Edits to a nanobody against 7,8-dihydroneopterin aldolase

The target is 7,8-dihydroneopterin aldolase from Pseudomonadota, and the sequence shown may be one domain of it.

Target: MSKEPLPSPTSSSDPKPSQDIAHDARRSATPSPQHAKPPRRIFITNLEILASVGVFEIEHRYEQRVIISLELNVDDTYDGKSERLSDVVDYSELARATEAITQSGHFKLIETLAERIAEMGLKDQRIRDIRVRIEKPDIMPRCSSVGIEITRHRI

Starting nanobody, numbered sequentially along the chain: DVQLVESGGGSVQAGGSLRLSCAASGRTDGTYLMAWFRQAPGKEREFVVAIFLKTGYASYADSVKGRFTISVDNAKDTVYLQMNSLKPEDTAVYYCAARGPDLGGGSEKAYWGLGTQVTVSS

Modelled complex:
């Protein structure tokens, strides 16, 4: 009996050290509800606040309007049923805090004001990111407004 | 450059009224703000009111709110300050100010008038 009917295992078969790849694929196939759902968007549009802003000395002497818009992406964990305000991000508290920051003193740059508002918003752990838009509607003659917009993400 | 000429100052008894005018001339394109400041003897110049020419929005110092009203006649490039219920502490030289572009550099510049005297006797 000189014939070998049994197949030999292949000598170049890959060792399976890549179980980490298969393990990672299983993890990414069943993400948490936070990562599987689109975020809930919360917004405040065109909040008008009197502010002391600007780099020029005369701008310390008077207030002007700023128009602030916020857009937040939050974890969409509300069950749709509880009817409790504590179960959602409270846009009234966001508006109040935004006004308080804006009126806390003089800001030479509205970029600094935007950073402070973004920092305030991201204190709530449910918030993934915040977009802050700040406009000065009163100053540039040939446009509706001038301003800046930033987006900040939870690290 | 922008030139500013104030008028309408004078003497009045407490409780009286005056109307100040500030006529702007020269290169007024790009001027976006006009304001009134005042300076009493021995004191620093203080803000009274500003008006944003684009929108007509006005910002008043607390000490004059409800008594003073700023308005604009765009056809005449003139701002007015109606001063009612005048008090002795309103006695000062009143200066018109404007902000607009610097002709030679593109930066903004403040322009000032020479002032008009307001005297309120008790």
């Amino acid at each position: 009996m000189s014939k070998e009917p049994l197949p030999s295992p292949t000598s170049s078969s890959d060792p399976k050290p890549s179980q980490d790849i298969a393990h990672d694929a299983r993890r990414s196939a069943t993400p948490s509800p936070q990562h599987a759902k689109p975020p809930r968007r919360i917004f405040i549009t065109n909040l008008e606040i009197l502010a002391s802003v600007g780099v020029f000395e005369i701008e310390h002497r008077y207030e002007q309007r700023v128009i602030i818009s916020l857009e937040l992406n939050v974890d969409d964990t509300y069950d749709g049923k509880s009817e409790r305000l504590s179960d959602v991000v409270d846009y009234s508290e966001l508006a109040r805090a935004t006004e308080a920051i804006t009126q806390s003193g003089h800001f030479k740059l509205i970029e600094t004001l935007a950073e402070r508002i973004a920092e305030m918003g991201l204190k709530d752990q449910r918030i993934r990111d915040i977009r802050v838009r700040i406009e000065k509607p009163d100053i540039m003659p040939r446009c509706s407004s001038v301003g800046i917009e930033i987006t900040r993400h939870r690290i | 450059d922008v030139q500013l000429v104030e008028s309408g100052g004078g003497s009045v008894q407490a409780g009286g009224s005056l109307r100040l005018s500030c006529a702007a001339s020269g290169r007024t394109d790009g001027t976006y703000l006009m304001a009134w400041f005042r300076q009493a003897p021995g004191k620093e110049r203080e803000f009274v009111v500003a008006i944003f020419l684009k929108t007509g929005y006005a910002s008043y110092a607390d000490s004059v709110k409800g008594r003073f009203t700023i308005s604009v006649d765009n056809a005449k490039d003139t701002v007015y300050l109606q001063m009612n219920s005048l008090k002795p502490e309103d006695t000062a030289v009143y200066y018109c100010a404007a902000r607009g572009p610097d002709l030679g550099g593109g930066s903004e510049k403040a322009y000032w008038g020479l002032g008009t005297q307001v005297t309120v006797s008790s």

All structures and outcomes here are computed, not measured: each effect comes from comparing the interface scores that a structure prediction model gave to the designs.

The first candidate carried L33W/T55H/R99L. In the starting design, L33 in the first CDR lay against the target's Y62, T55 in the second CDR hydrogen-bonded to D138, and R99 in the third CDR rested on F56 and I58. Curator's note: with these edits in place, the binder was predicted to bind the target worse, so the starting design remained the best design so far. No reliable pose emerged, so the new contacts are unknown. One plausible cost is the loss of threonine's small hydroxyl beside D138.

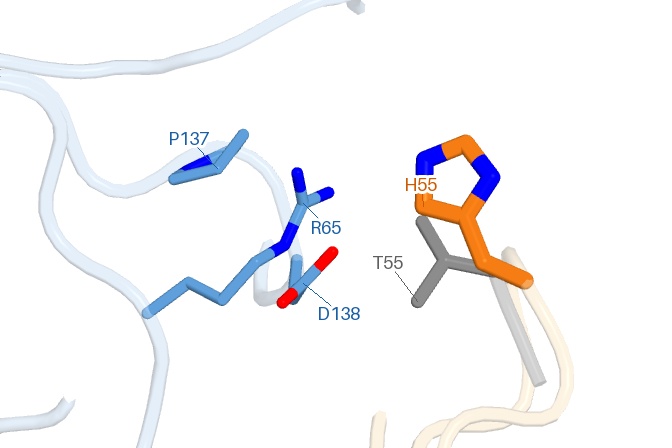
Close-up of edit T55H near the target's R65, P137 and D138, with the old side chain in gray, the new one in orange and the target in blue. In every panel, a dashed line is a polar contact in that particular model; the text goes by what most predictions agree on, which may be fewer bonds.

The second candidate was L33D/Y57N/S59G. L33 touched the target's Y62; Y57, in the second CDR, packed against L50 and R65; nearby S59 hydrogen-bonded to the backbone of E63. For this candidate, predicted binding to the target was much lower, and the best design so far was kept. The new arrangement could not be modelled with confidence. Glycine has no side chain to replace serine's hydrogen bond, which may explain part of the loss.

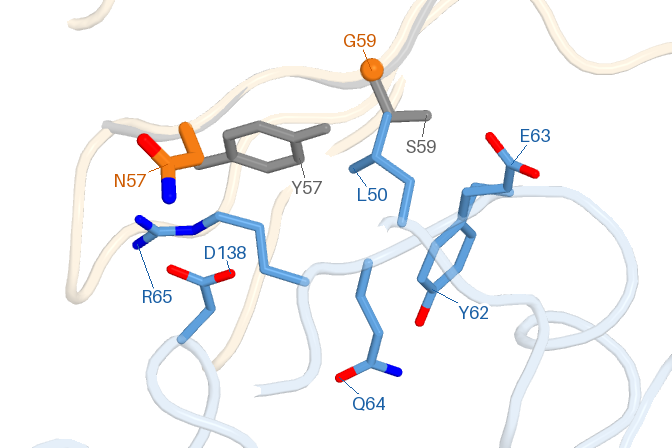
Edits Y57N and S59G, laid onto the earlier design's pose, near the target's L50, Y62, E63, Q64, R65 and D138.

The third candidate paired L33V with T55N, again altering the contacts with the target's Y62 and D138. It was predicted to bind the target less avidly than the best design so far, which stayed unchanged. Without a trustworthy pose, the contacts cannot show which edit mattered more. Asparagine, like histidine before it, lacks threonine's hydroxyl, a possible factor.

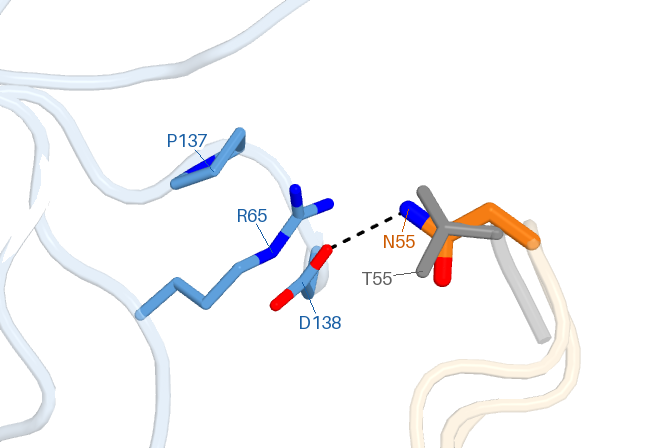
Close-up of edit T55N near the target's R65, P137 and D138.

The fourth candidate was Y32R/A50G/Y57L. Y32, in the first CDR, packed against the target's I139; A50, in the second CDR, had no steady target contact; Y57 covered L50 and R65. Swapping in these edits was predicted to leave a much weaker binder of the target, and none was carried forward. The model gave no dependable view of the new contacts. Leucine is greasy but lacks tyrosine's aromatic ring, which may have mattered against L50 and R65.

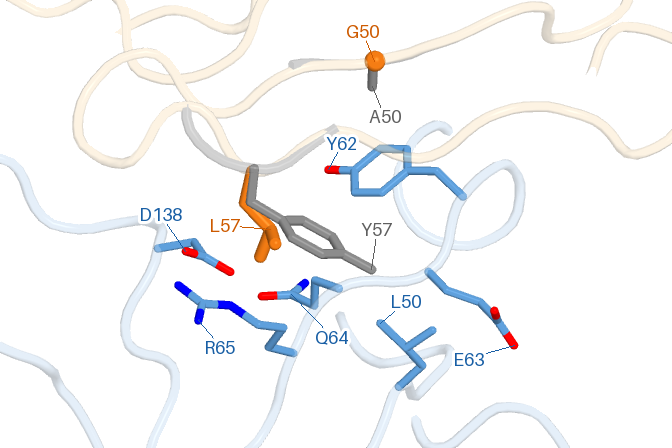
Edits Y57L and A50G, laid onto the earlier design's pose, near the target's L50, Y62, E63, Q64, R65 and D138.

The fifth candidate was T55N/R99P. T55 held its hydrogen bond to the target's D138, and R99 lay on F56 and I58. What these edits did to predicted binding, relative to the best design so far, was reduce it, and the design did not change. The new pose was again uncertain. T55N had now appeared in two weaker candidates with different partners, which hints that asparagine is unwelcome there but does not prove it.

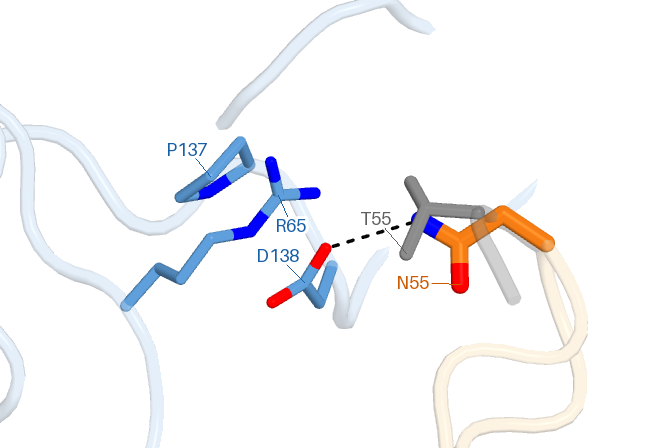
Edit T55N as modelled alongside R99P, near the target's R65, P137 and D138.

The sixth candidate was R99I/K109P, both in the third CDR. R99 packed on the target's F56 and I58, while K109 made no steady contact. Predicted affinity for the target, with the best design so far as reference, increased greatly, and both edits were carried forward. I99 rested on I58, P109 met F56, and the binder's W112 also reached I58, although F37 lost I58 and E108 lost F56. Uncharged side chains probably suit this hydrophobic patch, but the two edits were not separated.

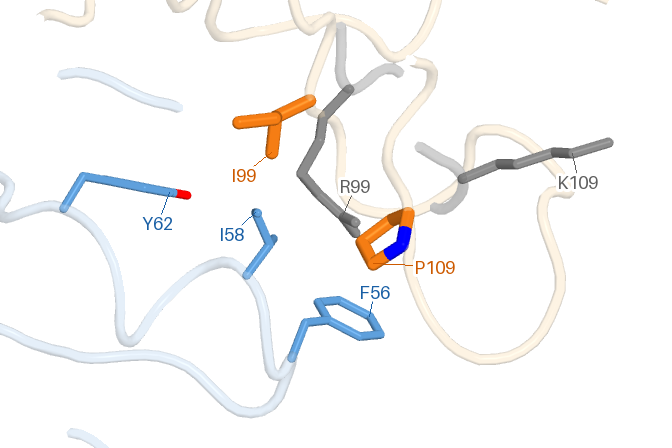
Close-up of edits R99I and K109P near the target's F56, I58 and Y62.

The seventh candidate was Y32R/Y57F. Y32 touched the target's I139, and Y57 packed on L50 and R65. Curator's note: with this pair in place, the binder was predicted to bind the target better, and both edits were carried forward. R32 lay along I139 and P141; F57 kept L50 and R65 and added D138; the binder's D102 now met F56. Phenylalanine keeps the aromatic ring and drops only a hydroxyl that had no recorded hydrogen bond, a likely reason it was well tolerated.

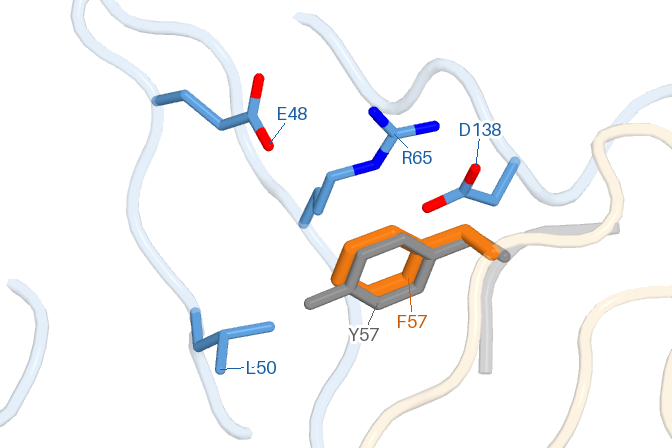
Close-up of edit Y57F near the target's E48, L50, R65 and D138.

The eighth candidate was R32E/S59D/G100V. R32 packed on the target's I139 and P141, S59 hydrogen-bonded to the backbone of E63, and G100, in the third CDR, had no steady contact. For this trio, predicted binding to the target was higher, and all three edits were carried forward. E32 kept I139 and hydrogen-bonded to the backbone of M140. D59 kept its bond to the backbone of E63, despite the like charge of that residue. V100 still touched nothing steadily. Elsewhere, F37 regained I58, K54 gained a hydrogen bond to the backbone of I139 and contact with P141, and D102 lost F56. The added hydrogen bonds may have outweighed the repulsion at E63.

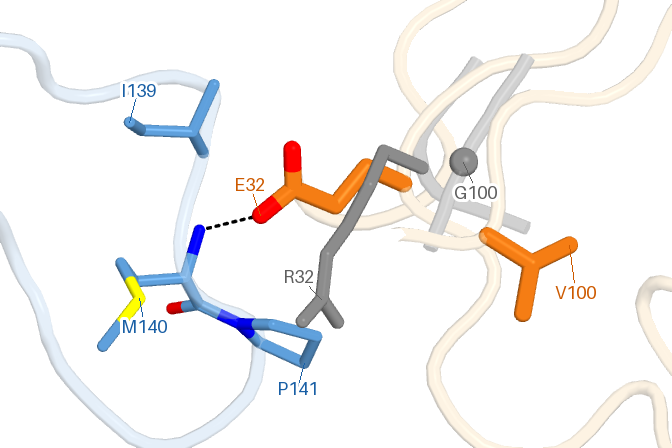
Close-up of edits R32E and G100V near the target's I139, M140 and P141.

The ninth candidate was K54R/I99R. K54, in the second CDR, hydrogen-bonded to the backbone of the target's P137, I139, M140, C143 and S144, while I99 packed on I58 and Y62. This candidate was predicted to bind the target far less avidly than the best design so far, which was retained. Its pose was too uncertain to read. Arginine keeps lysine's positive charge but is bulkier, so it may not fit the same close network.

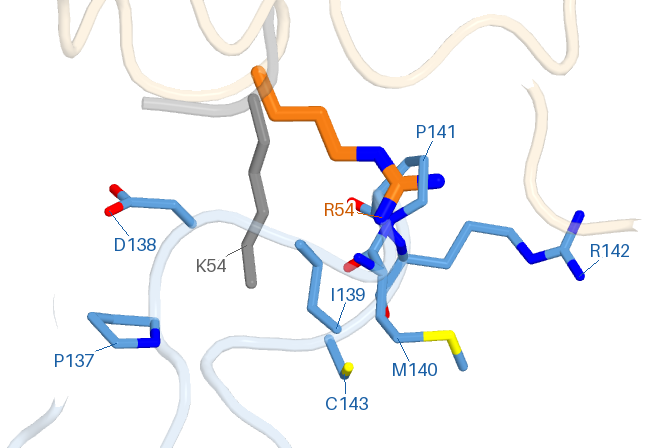
Edit K54R, laid onto the earlier design's pose, near the target's P137, D138, I139, M140, P141, R142 and C143.

The tenth candidate was L33I/F52V/A110V. L33 lay on the target's Y62; F52, in the second CDR, spanned Y62, Q64, D138 and I139; A110, in the third, only grazed I58. Swapping in these edits was predicted to leave a much weaker binder of the target, so none was kept. The new contacts could not be resolved. Valine is much smaller than phenylalanine and has no ring, so it probably could not cover the same four residues.

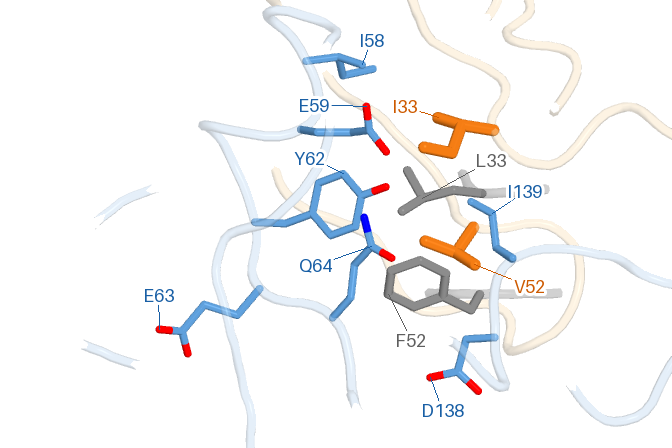
Close-up of edits F52V and L33I near the target's I58, E59, Y62, E63, Q64, D138 and I139.

The eleventh candidate was D59L/S107I. D59 hydrogen-bonded to the backbone of the target's E63, and S107, in the third CDR, made slight contact with F56. What these edits did to predicted binding, relative to the best design so far, was reduce it sharply, and neither was carried forward. No firm pose was available. Leucine's side chain cannot form hydrogen bonds, so the link to E63 was probably lost.

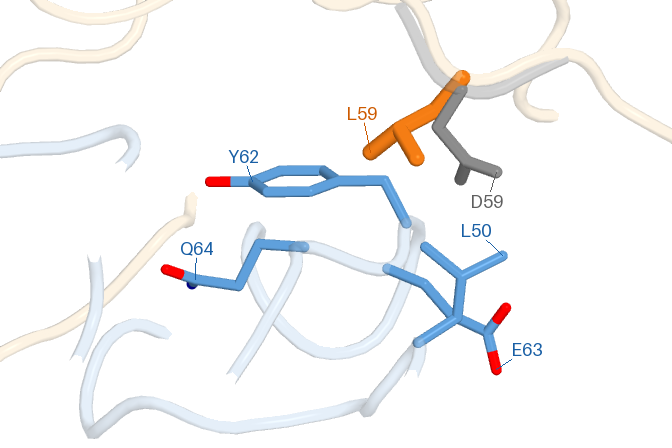
Edit D59L, laid onto the earlier design's pose, near the target's L50, Y62, E63 and Q64.

The twelfth candidate was E32R/L33D/F52Y. E32 touched the target's I139 and hydrogen-bonded to the backbone of M140; L33 packed on Y62; F52 covered Y62, Q64, D138 and I139. Predicted affinity for the target, with the best design so far as reference, increased, and all three edits were carried forward. R32 formed a salt bridge with E59 and kept I139. D33 hydrogen-bonded to Y62. Y52 kept its predecessor's contacts, added E63 and hydrogen-bonded to that residue's backbone. P101 reached F56, and S107 paired backbone to backbone with E57. In exchange, F47 lost R61, and K54 lost its bond to I139 and its contact with S144. The new polar links plausibly outweighed these losses, but their shares are unknown.

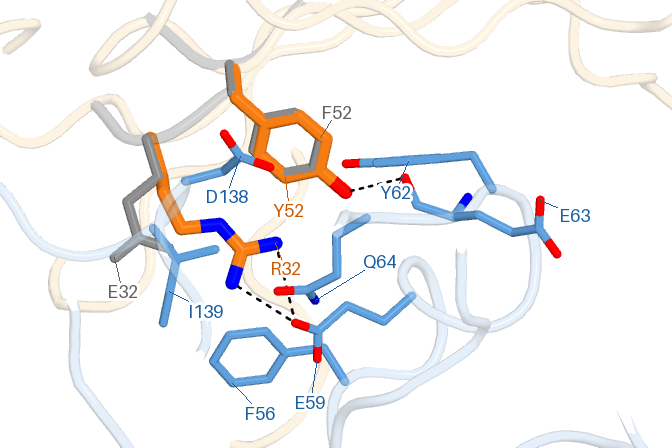
Close-up of edits F52Y and E32R near the target's F56, E59, Y62, E63, Q64, D138 and I139.

The thirteenth candidate was Y52F/T55D/E108I. Y52 hydrogen-bonded to the backbone of the target's E63, T55 bonded to D138, and E108, in the third CDR, made slight contact with E57. Curator's note: with these edits in place, the binder was predicted to bind the target much worse, and the best design so far stood. The modelled pose was not reliable. T55D sets a negative charge near D138, where repulsion is a reasonable suspect.

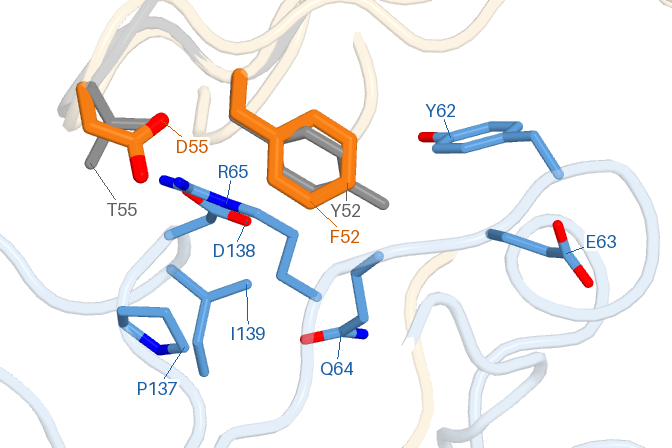
Edits Y52F and T55D, laid onto the earlier design's pose, near the target's Y62, E63, Q64, R65, P137, D138 and I139.

The fourteenth candidate was F57W/S107R. F57 packed on the target's L50, R65 and D138, and S107 paired with E57 through the backbone. For this pair, predicted binding to the target was much lower, and neither edit was kept. The new contacts remained unclear. Tryptophan is aromatic but larger than phenylalanine, so it may have been too bulky for this spot.

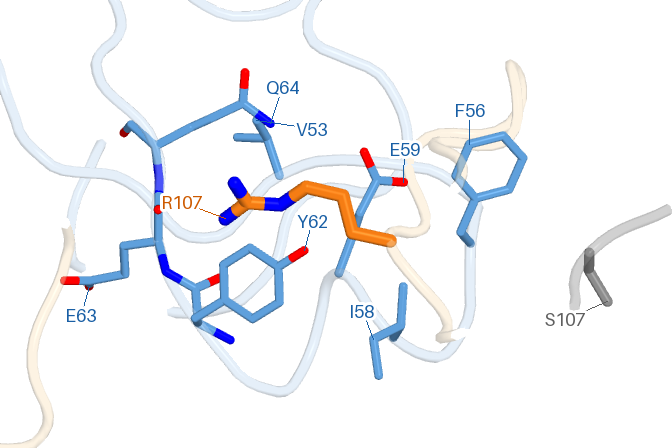
Edit S107R, laid onto the earlier design's pose, near the target's V53, F56, I58, E59, Y62, E63 and Q64.

The fifteenth candidate was I99T/P109R. I99 packed on the target's I58, and P109 on F56. It was predicted to bind the target far less avidly than the best design so far, which was left unchanged. T99 made only marginal contact with I58 and Y62, and R109 had no steady contact. The pose shifted: E108 gained F56, but F37 lost I58, R45 lost its backbone hydrogen bond to R61, and Y52 lost E63. Polar threonine and charged arginine probably suit this hydrophobic patch poorly.

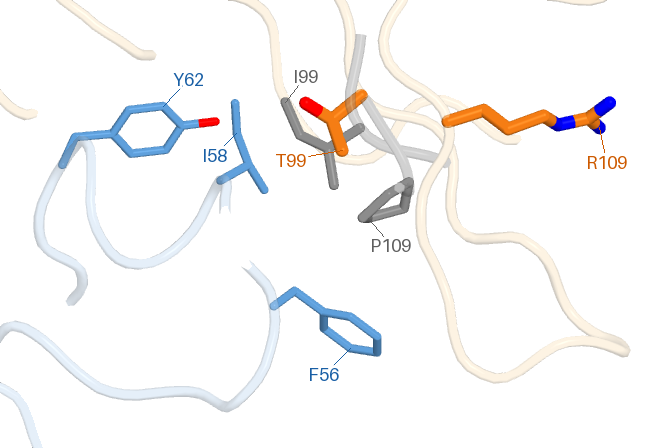
Close-up of edits I99T and P109R near the target's F56, I58 and Y62.

The sixteenth candidate was K54M/F57Q/D59I. K54 hydrogen-bonded to the backbone of the target's P137, M140, C143 and S144; F57 packed on L50, R65 and D138; D59 bonded to the backbone of E63. Swapping in these edits was predicted to leave a much weaker binder of the target, and none was carried forward. No clear pose was found. Methionine lacks lysine's charge and isoleucine cannot replace aspartate's hydrogen bond, so polar anchoring was probably lost.

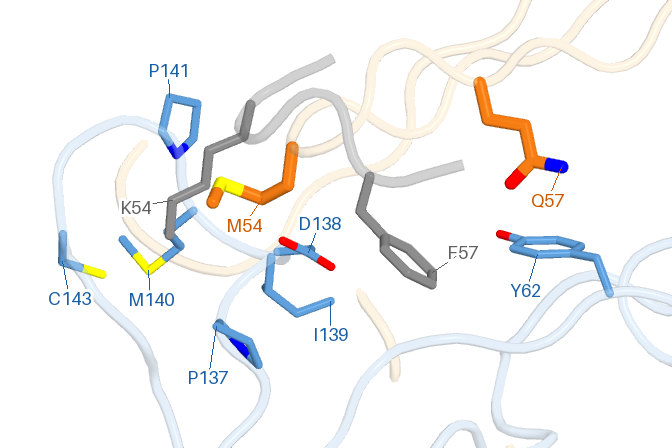
Close-up of edits K54M and F57Q near the target's Y62, P137, D138, I139, M140, P141 and C143.

The best design overall was the twelfth candidate, predicted to bind far better than the starting nanobody. It differs from the start by Y32R/L33D/F52Y/Y57F/S59D/R99I/G100V/K109P.

Final nanobody: DVQLVESGGGSVQAGGSLRLSCAASGRTDGTRDMAWFRQAPGKEREFVVAIYLKTGFADYADSVKGRFTISVDNAKDTVYLQMNSLKPEDTAVYYCAAIVPDLGGGSEPAYWGLGTQVTVSS

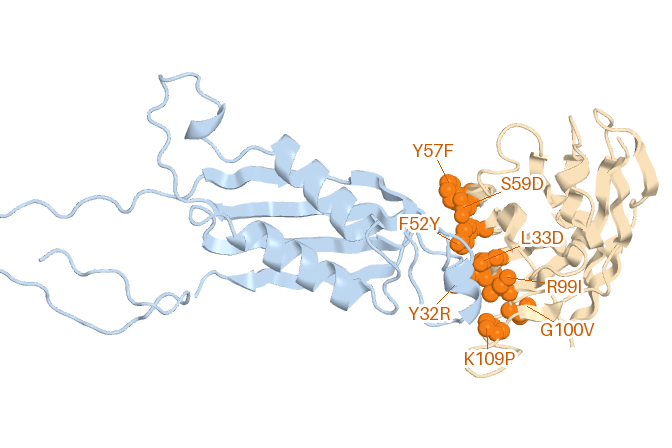
The whole final complex, with the target in pale blue, the binder in pale orange and the side chains that differ from the start as orange spheres.

For this target, the predictions favor a second CDR that combines aromatic cover with polar anchors. Position 52 wants a large aromatic, tyrosine or phenylalanine, across Y62, Q64, D138 and I139. Position 57 wants phenylalanine against L50 and R65; asparagine, leucine, glutamine and tryptophan all appeared in much weaker candidates. Position 54 favors lysine, which reaches several backbone groups between P137 and S144, and position 55 favors threonine beside D138. Position 59 needs a side chain that can hydrogen-bond to the backbone of E63: serine and aspartate served, while glycine, leucine and isoleucine came with large losses.

In the third CDR, isoleucine at 99 and proline at 109 suit the hydrophobic patch of I58 and F56, where polar or charged replacements are best avoided. S107 is best left alone, though the contacts do not fully explain why. In the first CDR, arginine at 32 can pair with E59, and aspartate at 33 can bond to Y62, but both also appeared in weaker candidates, so their value may depend on their neighbors. Nearly all these edits were tested in combination, so each preference is a lead to test singly, not a settled rule.